# Mutational analysis of an antibody Fv against an Ensifer DUF982 protein

The site on this target, a DUF982 domain-containing protein from Ensifer, mixes acidic and nonpolar side chains across helices and adjoining loops. A binder has to cover the nonpolar surface without stranding carboxylates or backbone groups away from water. All structures and binding effects here come from generating and scoring models, not from measurement.

Target sequence: MVESWNKCVIISLPELDGAQIVWTPNKATVLLGENWPAASGVAYFDAVDKCSDAMVGTYPWEQVRVAFIAAIAEAKVTRLR

Starting Fv: VH: QVQLVQSGAEVKKPGSSVKVSCKASGGSISDAAISWVRQAPGQGLEWMGWIVLIYGTINYAQKFQGRVIITADESSNTAYMELNSLKSEDTAVYYCAKRDLPDPYSSSYYHSEIKDIWGQGTMVTVSS VL: DIVLTQTPLSLPVSLGDQASISCRSSQSRLPKILHLFLHWYLQKPGQSPKLLIYKGSNRASGVPDRFSGSGSGTDFTLKISRVEAEDLGVYFCSQAVQDSLITFGAGTKLELK

Predicted structure:
Amino acid sequence: MVESWNKCVIISLPELDGAQIVWTPNKATVLLGENWPAASGVAYFDAVDKCSDAMVGTYPWEQVRVAFIAAIAEAKVTRLR
Amino acid sequence: QVQLVQSGAEVKKPGSSVKVSCKASGGSISDAAISWVRQAPGQGLEWMGWIVLIYGTINYAQKFQGRVIITADESSNTAYMELNSLKSEDTAVYYCAKRDLPDPYSSSYYHSEIKDIWGQGTMVTVSS
Amino acid sequence: DIVLTQTPLSLPVSLGDQASISCRSSQSRLPKILHLFLHWYLQKPGQSPKLLIYKGSNRASGVPDRFSGSGSGTDFTLKISRVEAEDLGVYFCSQAVQDSLITFGAGTKLELK
């Protein structure tokens, strides 16, 4: 069984071909830690910490989605959904 | 000051079980992650698992999955670790460690200090 | 599982020396953020471990500024600018990332020559 957010987030990143469909803090962490256009800013580090904590059960999964969307806005990443 | 006081040393036979308690004072276990870590004589630290009461999560290290049960009692502010089917290689000092969780709605979540408080340790000796 | 390789395993020093302890993670993913999951602990003789450095470089409360943590990618370092007697003991690095639970290095014993 796979836990997921109630709604996905879909983004386009310069380093990756095709839309990235994000259902989980796990996927969000990979994008933030490997493919993010600028590893800087308050919303970026907030999302990283919350995603990390959610994966080990010390932060609520659904609220991470909000933090990830804030990081998308801060980095001016193209959001498709 | 926050303190963790663990139950006393135990001597066990192979195949039996042990349950170690970890009572917190000066702080609540309800808003914390409680880890269990062991250290065999002359060896390093080995994380066993943790319980996070506010989010209802329990995680076990794969090595201990199926043998370890971590529980907590909020009314007594006490966490427990039970290790079953004991073997001689389970001889170790068992520590509990408490980490306070940041407010999930804090505007400075990523600036939150990590604060770990460890219990004094419980020696468990497994011998035939 | 992540393997944390600490070097050296034993570090003999004189009081007042600078000391440097390395931790290398087998995790090659997440290069931009891996340091945020790395922590350092000190276990003095006969005592429980105590958190020293968290998230790569942040000193825990009450830790003197002679301790500093640094690193990037998979290579992390703890430095002590001037070793004092109270600094003797075993230093452990610790890391927890996505697919693995908390892992400790084998430890580095800081001891007098």

The prefixes H: and L: mark the binder's heavy and light chains, and unprefixed residues belong to the target. Numbering is sequential along each chain. Each round is compared with the template, the best design so far.

## Round 1: H:W50M + H:Y105N + H:Y109K + L:F37S

Predicted affinity is lower. H:Lys109 forms salt bridges with Asp49 and Asp53, but H:Asn105 loses the tyrosine's hydrogen bond to Gln63, and L:Ser37 hardly reaches Ser52. The lost aromatic contacts may outweigh the new charge pairs.

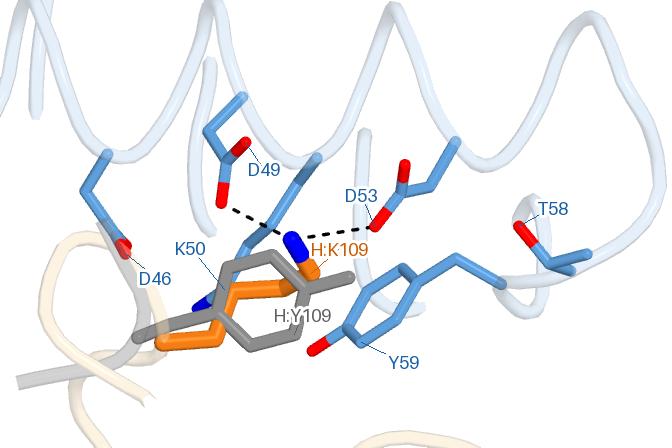
H:Y109K near Asp49, Lys50, Asp53 and Tyr59, with the old side chain gray, the new one orange and target residues blue. Here and below, any dashes link polar atoms that lie close in one sampled model; the text goes by what most predictions agree on, which may be fewer bonds.

## Round 2: H:A33R + H:W50F + L:L30Y + L:F37H

Predicted affinity is essentially unchanged, and the template stays. H:Phe50 covers Val56 and Thr58 as tryptophan does. L:Tyr30 adds Val30 but loses a backbone hydrogen bond to Glu34, while L:His37 only grazes Ser52. Gains and losses plausibly cancel.

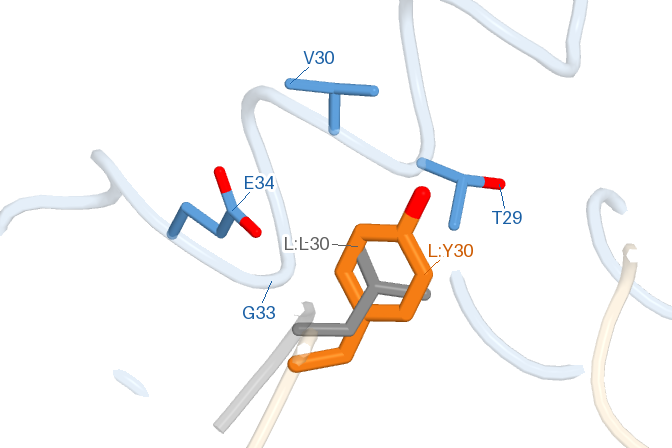
L:L30Y beside Thr29, Val30, Gly33 and Glu34.

## Round 3: H:A33L + H:P104A + L:R29N + L:I33E

These mutations lower predicted affinity, and the variant cannot be placed reliably. In the template, L:Arg29 pairs with Glu34, and L:Ile33 lies against Gly33, Tyr44 and Val48. Removing that positive charge and putting a carboxylate on a largely nonpolar patch could both be costly.

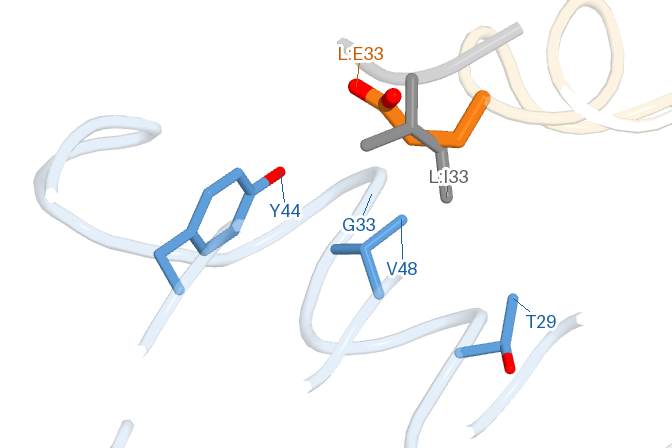
L:I33E with Gly33, Tyr44 and Val48.

## Round 4: H:P104M + H:Y110K + L:K55S

Predicted affinity is again lower, with no dependable bound structure. The set removes H:Pro104 from Tyr59 and Pro60, the H:Tyr110 ring from Val42 and Phe45, and the L:Lys55 charge from Asp49. Any of these losses may contribute.

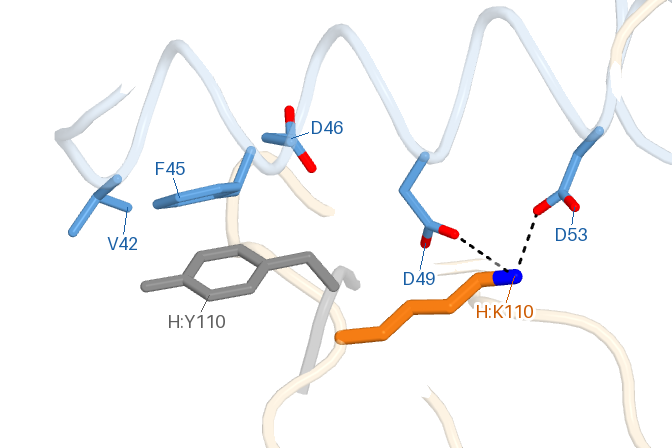
H:Y110K near Val42, Phe45, Asp46 and Asp49.

## Round 5: H:Y55V + H:L101P + L:L30I + L:K32P

The variant has much lower predicted affinity, and its placement is uncertain. The template's L:Lys32 hydrogen-bonds to the backbones of Gly33 and Trp36, while H:Leu101 rests on Thr58. Proline lacks an amide hydrogen and restricts the backbone, so it may distort both binder loops.

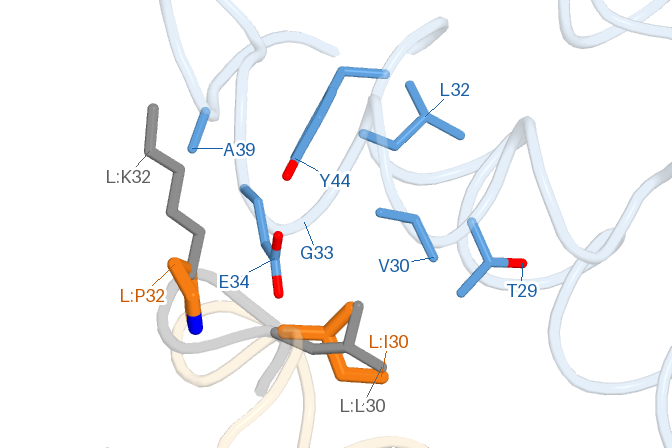
L:L30I + L:K32P around Thr29, Gly33, Glu34 and Ala39.

## Round 6: H:Y55I + H:N59Q + H:L101V + H:Y109D

Lower affinity is predicted, without a trustworthy model of the complex. H:Asp109 replaces a tyrosine that contacts Asp49 and Asp53, making charge repulsion one possible cause. The H:Tyr55 ring, which covers Thr58, Tyr59 and Pro60, is also gone.

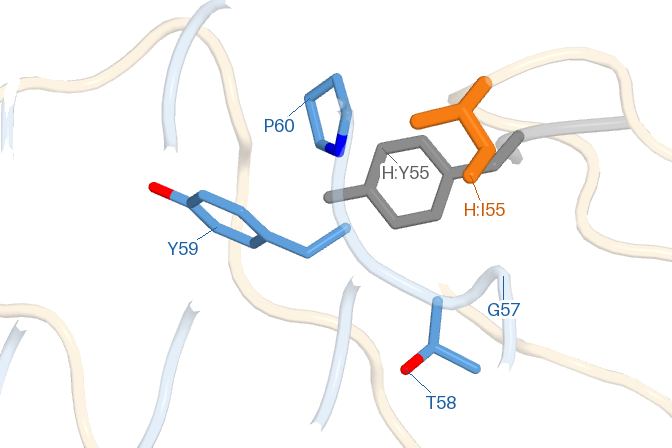
H:Y55I alongside Gly57, Thr58, Tyr59 and Pro60.

## Round 7: H:P102A + H:Y109R + H:D116E + L:K32R

Predicted affinity is higher, and this variant becomes the template. The binder shifts, and H:Ala102 gains a backbone-to-backbone hydrogen bond with Thr58, plausibly because removing proline frees the main chain. H:Trp50 and H:Val52 move from Thr58 onto Gly57.

L:Arg32 hydrogen-bonds to the Gly33 backbone and keeps contact with Ala39. H:Arg109 lies against Val42, away from the tyrosine's former partners, and H:Glu116 makes no stable contact. No single mutation can be credited.

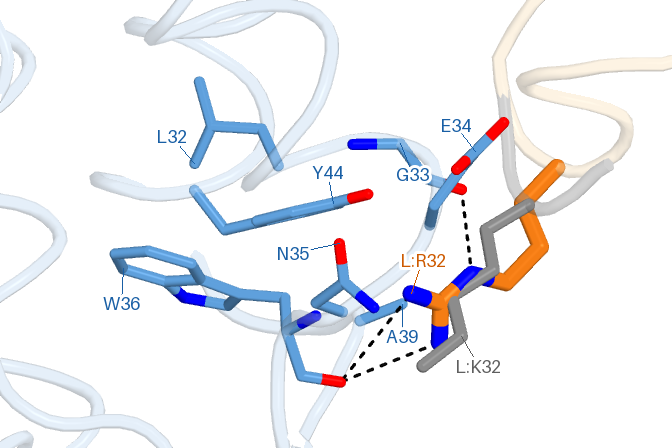
L:K32R near Gly33, Trp36 and Ala39.

## Round 8: H:Y55I + L:R29Y + L:F37H

Relative to the new template, predicted affinity is lower. L:Tyr29 trades the Glu34 salt bridge for contact with Val30. As the binder shifts, L:His37 keeps Ser52 and gains Val56 but leaves Thr29 and Met55. H:Ile55 adds Thr58, apparently without compensating.

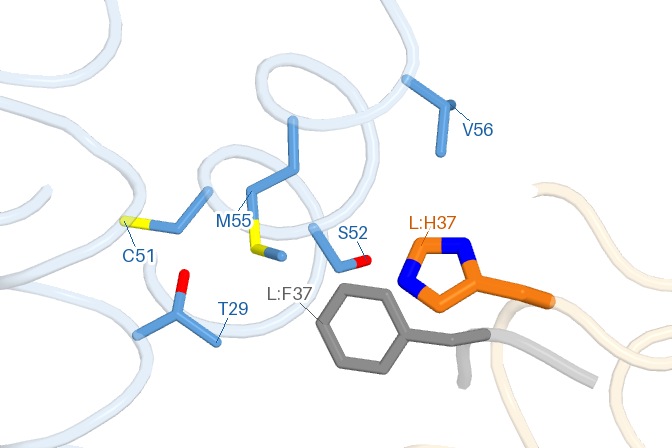
L:F37H among Thr29, Ser52, Met55 and Val56.

## Round 9: H:D103F + H:R109T + L:I33F + L:K55Y

This set sharply lowers predicted affinity and yields no reliable complex. Tyrosine cannot reproduce the salt bridges from L:Lys55 to Asp49 and Asp53. Phenylalanine may also be too bulky where L:Ile33 meets Gly33 and Val48.

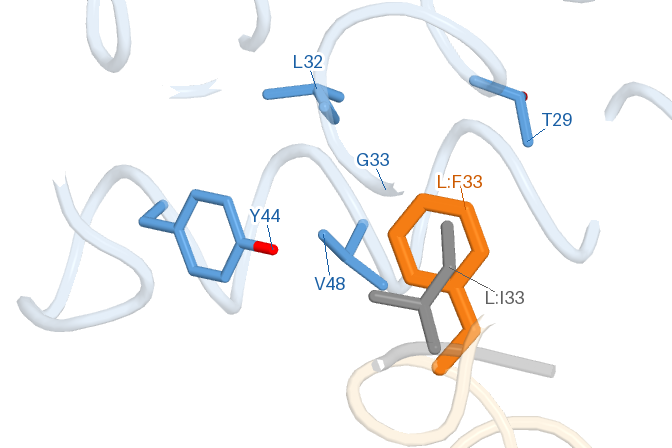
L:I33F beside Gly33, Tyr44 and Val48.

## Round 10: H:Y105I + L:R32D + L:F37L + L:V97A

Predicted affinity is far lower. L:Asp32 loses the hydrogen bond to the Gly33 backbone, as expected for a short carboxylate that cannot donate to a carbonyl. L:Leu37 retains Ser52 and Met55 but loses Thr29, which may add to the cost.

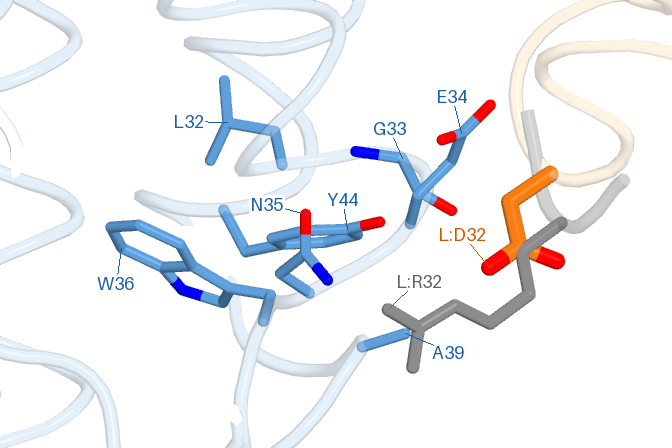
L:R32D with Gly33, Glu34, Ala39 and Tyr44.

## Round 11: H:A102P + H:S107G + L:R32K

Much lower affinity is predicted for this partial reversal of round 7. H:Pro102 touches Tyr59 but loses the Thr58 hydrogen bond, and L:Lys32 meets Gly33 without bonding to it. One or both reverted positions probably matter, although glycine at H:107 could also loosen the loop.

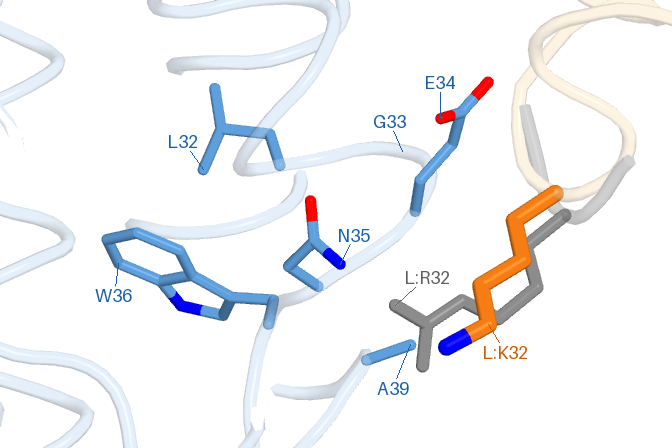
L:R32K near Gly33, Trp36 and Ala39.

## Round 12: H:V52T + H:S107R + L:R29S + L:H35Q

The combination gives far lower predicted affinity. L:Ser29 cannot keep the Glu34 salt bridge, H:Thr52 only brushes Gly57, and H:Arg107 finds no lasting partner. Elsewhere, H:Ser112 loses its hydrogen bond to Asp53. Weaker engagement of the target's carboxylates is a plausible cause.

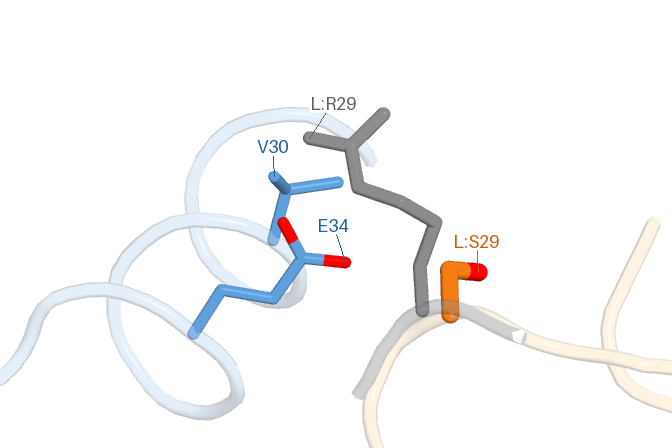
L:R29S beside Val30 and Glu34.

## Round 13: H:P104Y + L:K55Y + L:S100M + L:I102L

Predicted affinity is much lower, and the binding geometry is unresolved. The L:Lys55 charge is removed again. Bulkier residues also replace H:Pro104, whose backbone bonds to Tyr59 and Gln63, and L:Ser100, which bonds to the Met55 backbone, so crowding is possible.

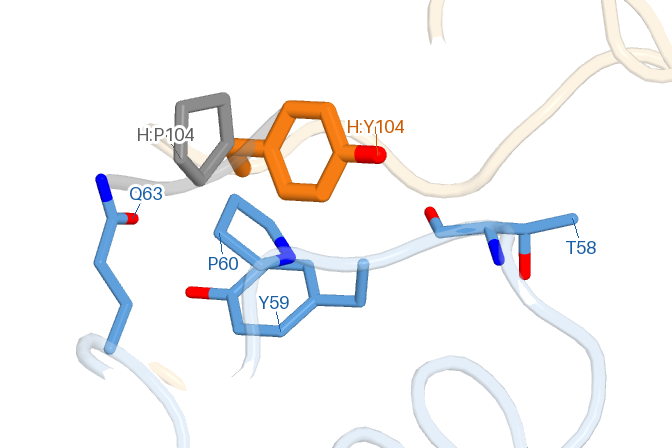
H:P104Y with Thr58, Tyr59, Pro60 and Gln63.

## Round 14: H:Y55L + H:A102L + H:R109K

These mutations lower predicted affinity. H:Leu102 preserves the Thr58 hydrogen bond and adds contacts with Asp53 and Tyr59. However, H:Leu55 moves from Tyr59 and Pro60 to Gly57, and H:Lys109 gives up Val42. These losses may outweigh the added packing.

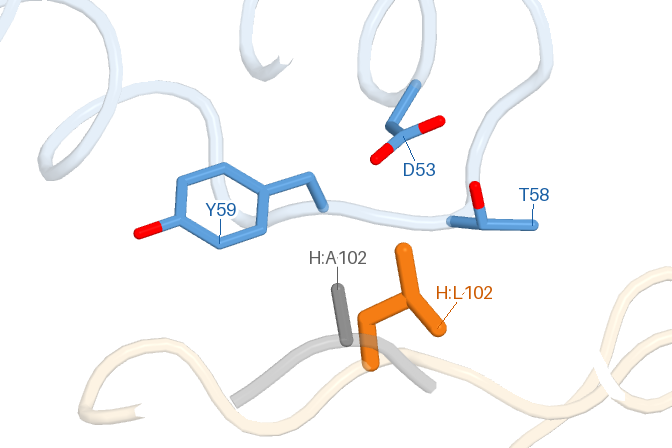
H:A102L near Asp53, Thr58 and Tyr59.

## Round 15: H:A33N + H:Y105H + L:K55H

Far lower affinity is predicted, and no bound arrangement is credible. H:Ala33 and H:Tyr105 make only marginal contacts in the template, which points to L:Lys55 as the likeliest loss. Histidine is shorter and mostly neutral, a poor match for Asp49 and Asp53.

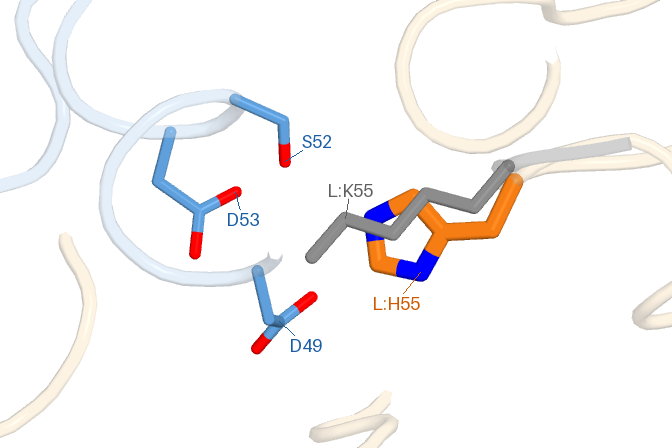
L:K55H laid onto the template's pose, with Asp49, Ser52 and Asp53.

## Round 16: H:L101I + H:S112N + L:R29I + L:L30A

Predicted affinity is lower, and the binder shifts. H:Ile101 still meets Thr58, but H:Asn112 loses the hydrogen bonds to Asp49 and Asp53. L:Ile29 gives up the Glu34 salt bridge, and L:Ala30 seems too short to cover Thr29, Val30 and Gly33 as leucine does.

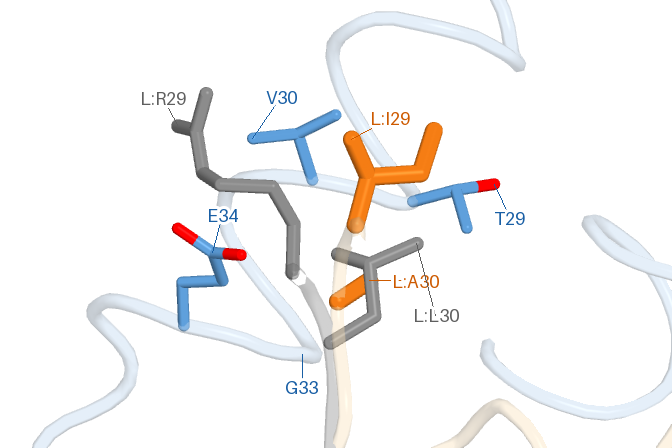
L:R29I + L:L30A alongside Thr29, Val30, Gly33 and Glu34.

## Round 17: H:Y55S + L:L30Q + L:I33L

The variant shows lower predicted affinity. H:Ser55 leaves Tyr59 and Pro60, and L:Gln30 keeps Val30 and Glu34 but loses Thr29 and Gly33. Because L:Leu33 retains the isoleucine's contacts, the two polar replacements are the more likely causes.

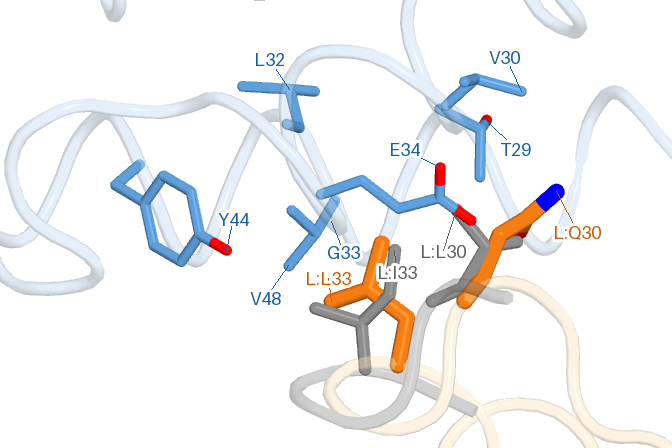
L:L30Q + L:I33L around Val30, Gly33, Glu34 and Val48.

## Round 18: H:S106E + H:S108T + L:L36A

Predicted affinity is higher, and all three mutations are kept. L:Ala36 exchanges packing against Val48 for a backbone hydrogen bond to Ser52, while L:Phe37 gains Cys51 and L:Lys55 adds packing against Asp49. The smaller side chain may let the light chain settle closer to this helix.

H:Glu106 loses a backbone hydrogen bond to Lys50, and H:Thr108 stays marginal at Asp46, so their contacts do not explain the gain. L:Leu30 loses its backbone bond to Glu34, and L:Arg32 leaves Gly33 and Ala39.

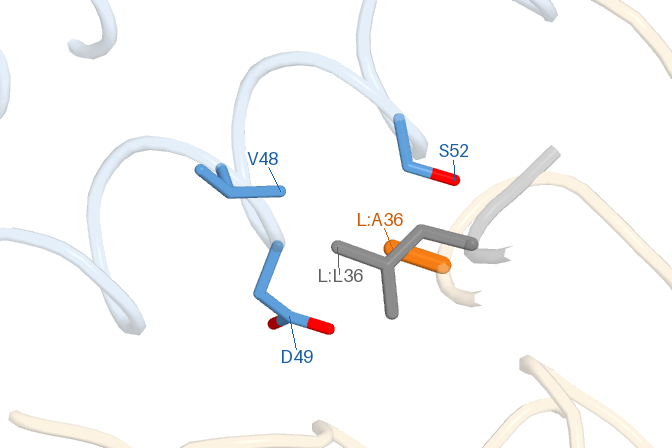
L:L36A beside Val48, Asp49 and Ser52.

## Final design: H:P102A + H:S106E + H:S108T + H:Y109R + H:D116E + L:K32R + L:L36A

The round 18 variant, which also carries the round 7 mutations, is the best overall. Its predicted affinity is much higher than that of the starting Fv, and its interface is modelled with moderate confidence.

Final Fv: VH: QVQLVQSGAEVKKPGSSVKVSCKASGGSISDAAISWVRQAPGQGLEWMGWIVLIYGTINYAQKFQGRVIITADESSNTAYMELNSLKSEDTAVYYCAKRDLADPYESTRYHSEIKEIWGQGTMVTVSS VL: DIVLTQTPLSLPVSLGDQASISCRSSQSRLPRILHAFLHWYLQKPGQSPKLLIYKGSNRASGVPDRFSGSGSGTDFTLKISRVEAEDLGVYFCSQAVQDSLITFGAGTKLELK

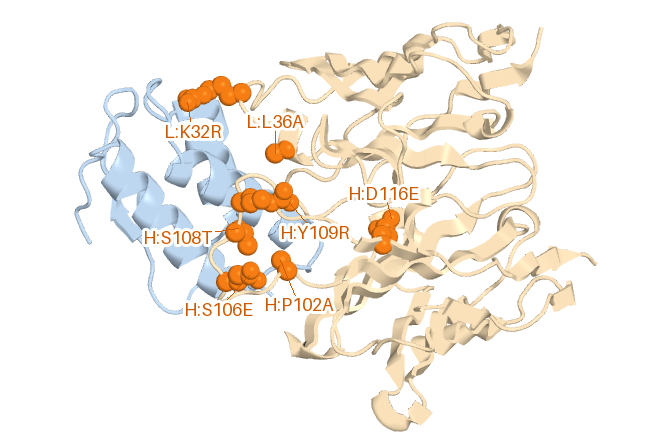
The whole final complex, with the target pale blue, the binder pale orange and side chains that differ from the start as orange spheres.

## What the predictions favor

Every round combines mutations, so preferences at single positions are inferences. At the target's acidic residues, the predictions favor positive charges and hydrogen-bond donors: L:Lys55 and H:Ser112 at Asp49 and Asp53, and L:Arg29 at Glu34.

They also favor bonds involving the main chain. Alanine at H:102 pairs with Thr58, proline at H:104 bonds to Tyr59 and Gln63, and alanine at L:36 bonds to Ser52. Arginine at L:32 offers several donors, which in the final model reach Ser40 and the backbones of Trp36 and Pro37.

For packing, the preferred side chains are aromatic or aliphatic. H:Tyr55 covers Tyr59 and Pro60, H:Trp50 covers Val56 and Gly57, H:Tyr110 covers Val42 and Phe45, and L:Phe37 spans Thr29, Cys51, Ser52 and Met55. L:Leu30 and L:Ile33 both lie against Gly33.

The predictions argue against removing the charge at L:29 or L:55, placing carboxylates at L:32, L:33 or H:109, introducing proline at H:101, H:102 or L:32, and replacing the rings at H:55 or L:37 with smaller, nonaromatic side chains.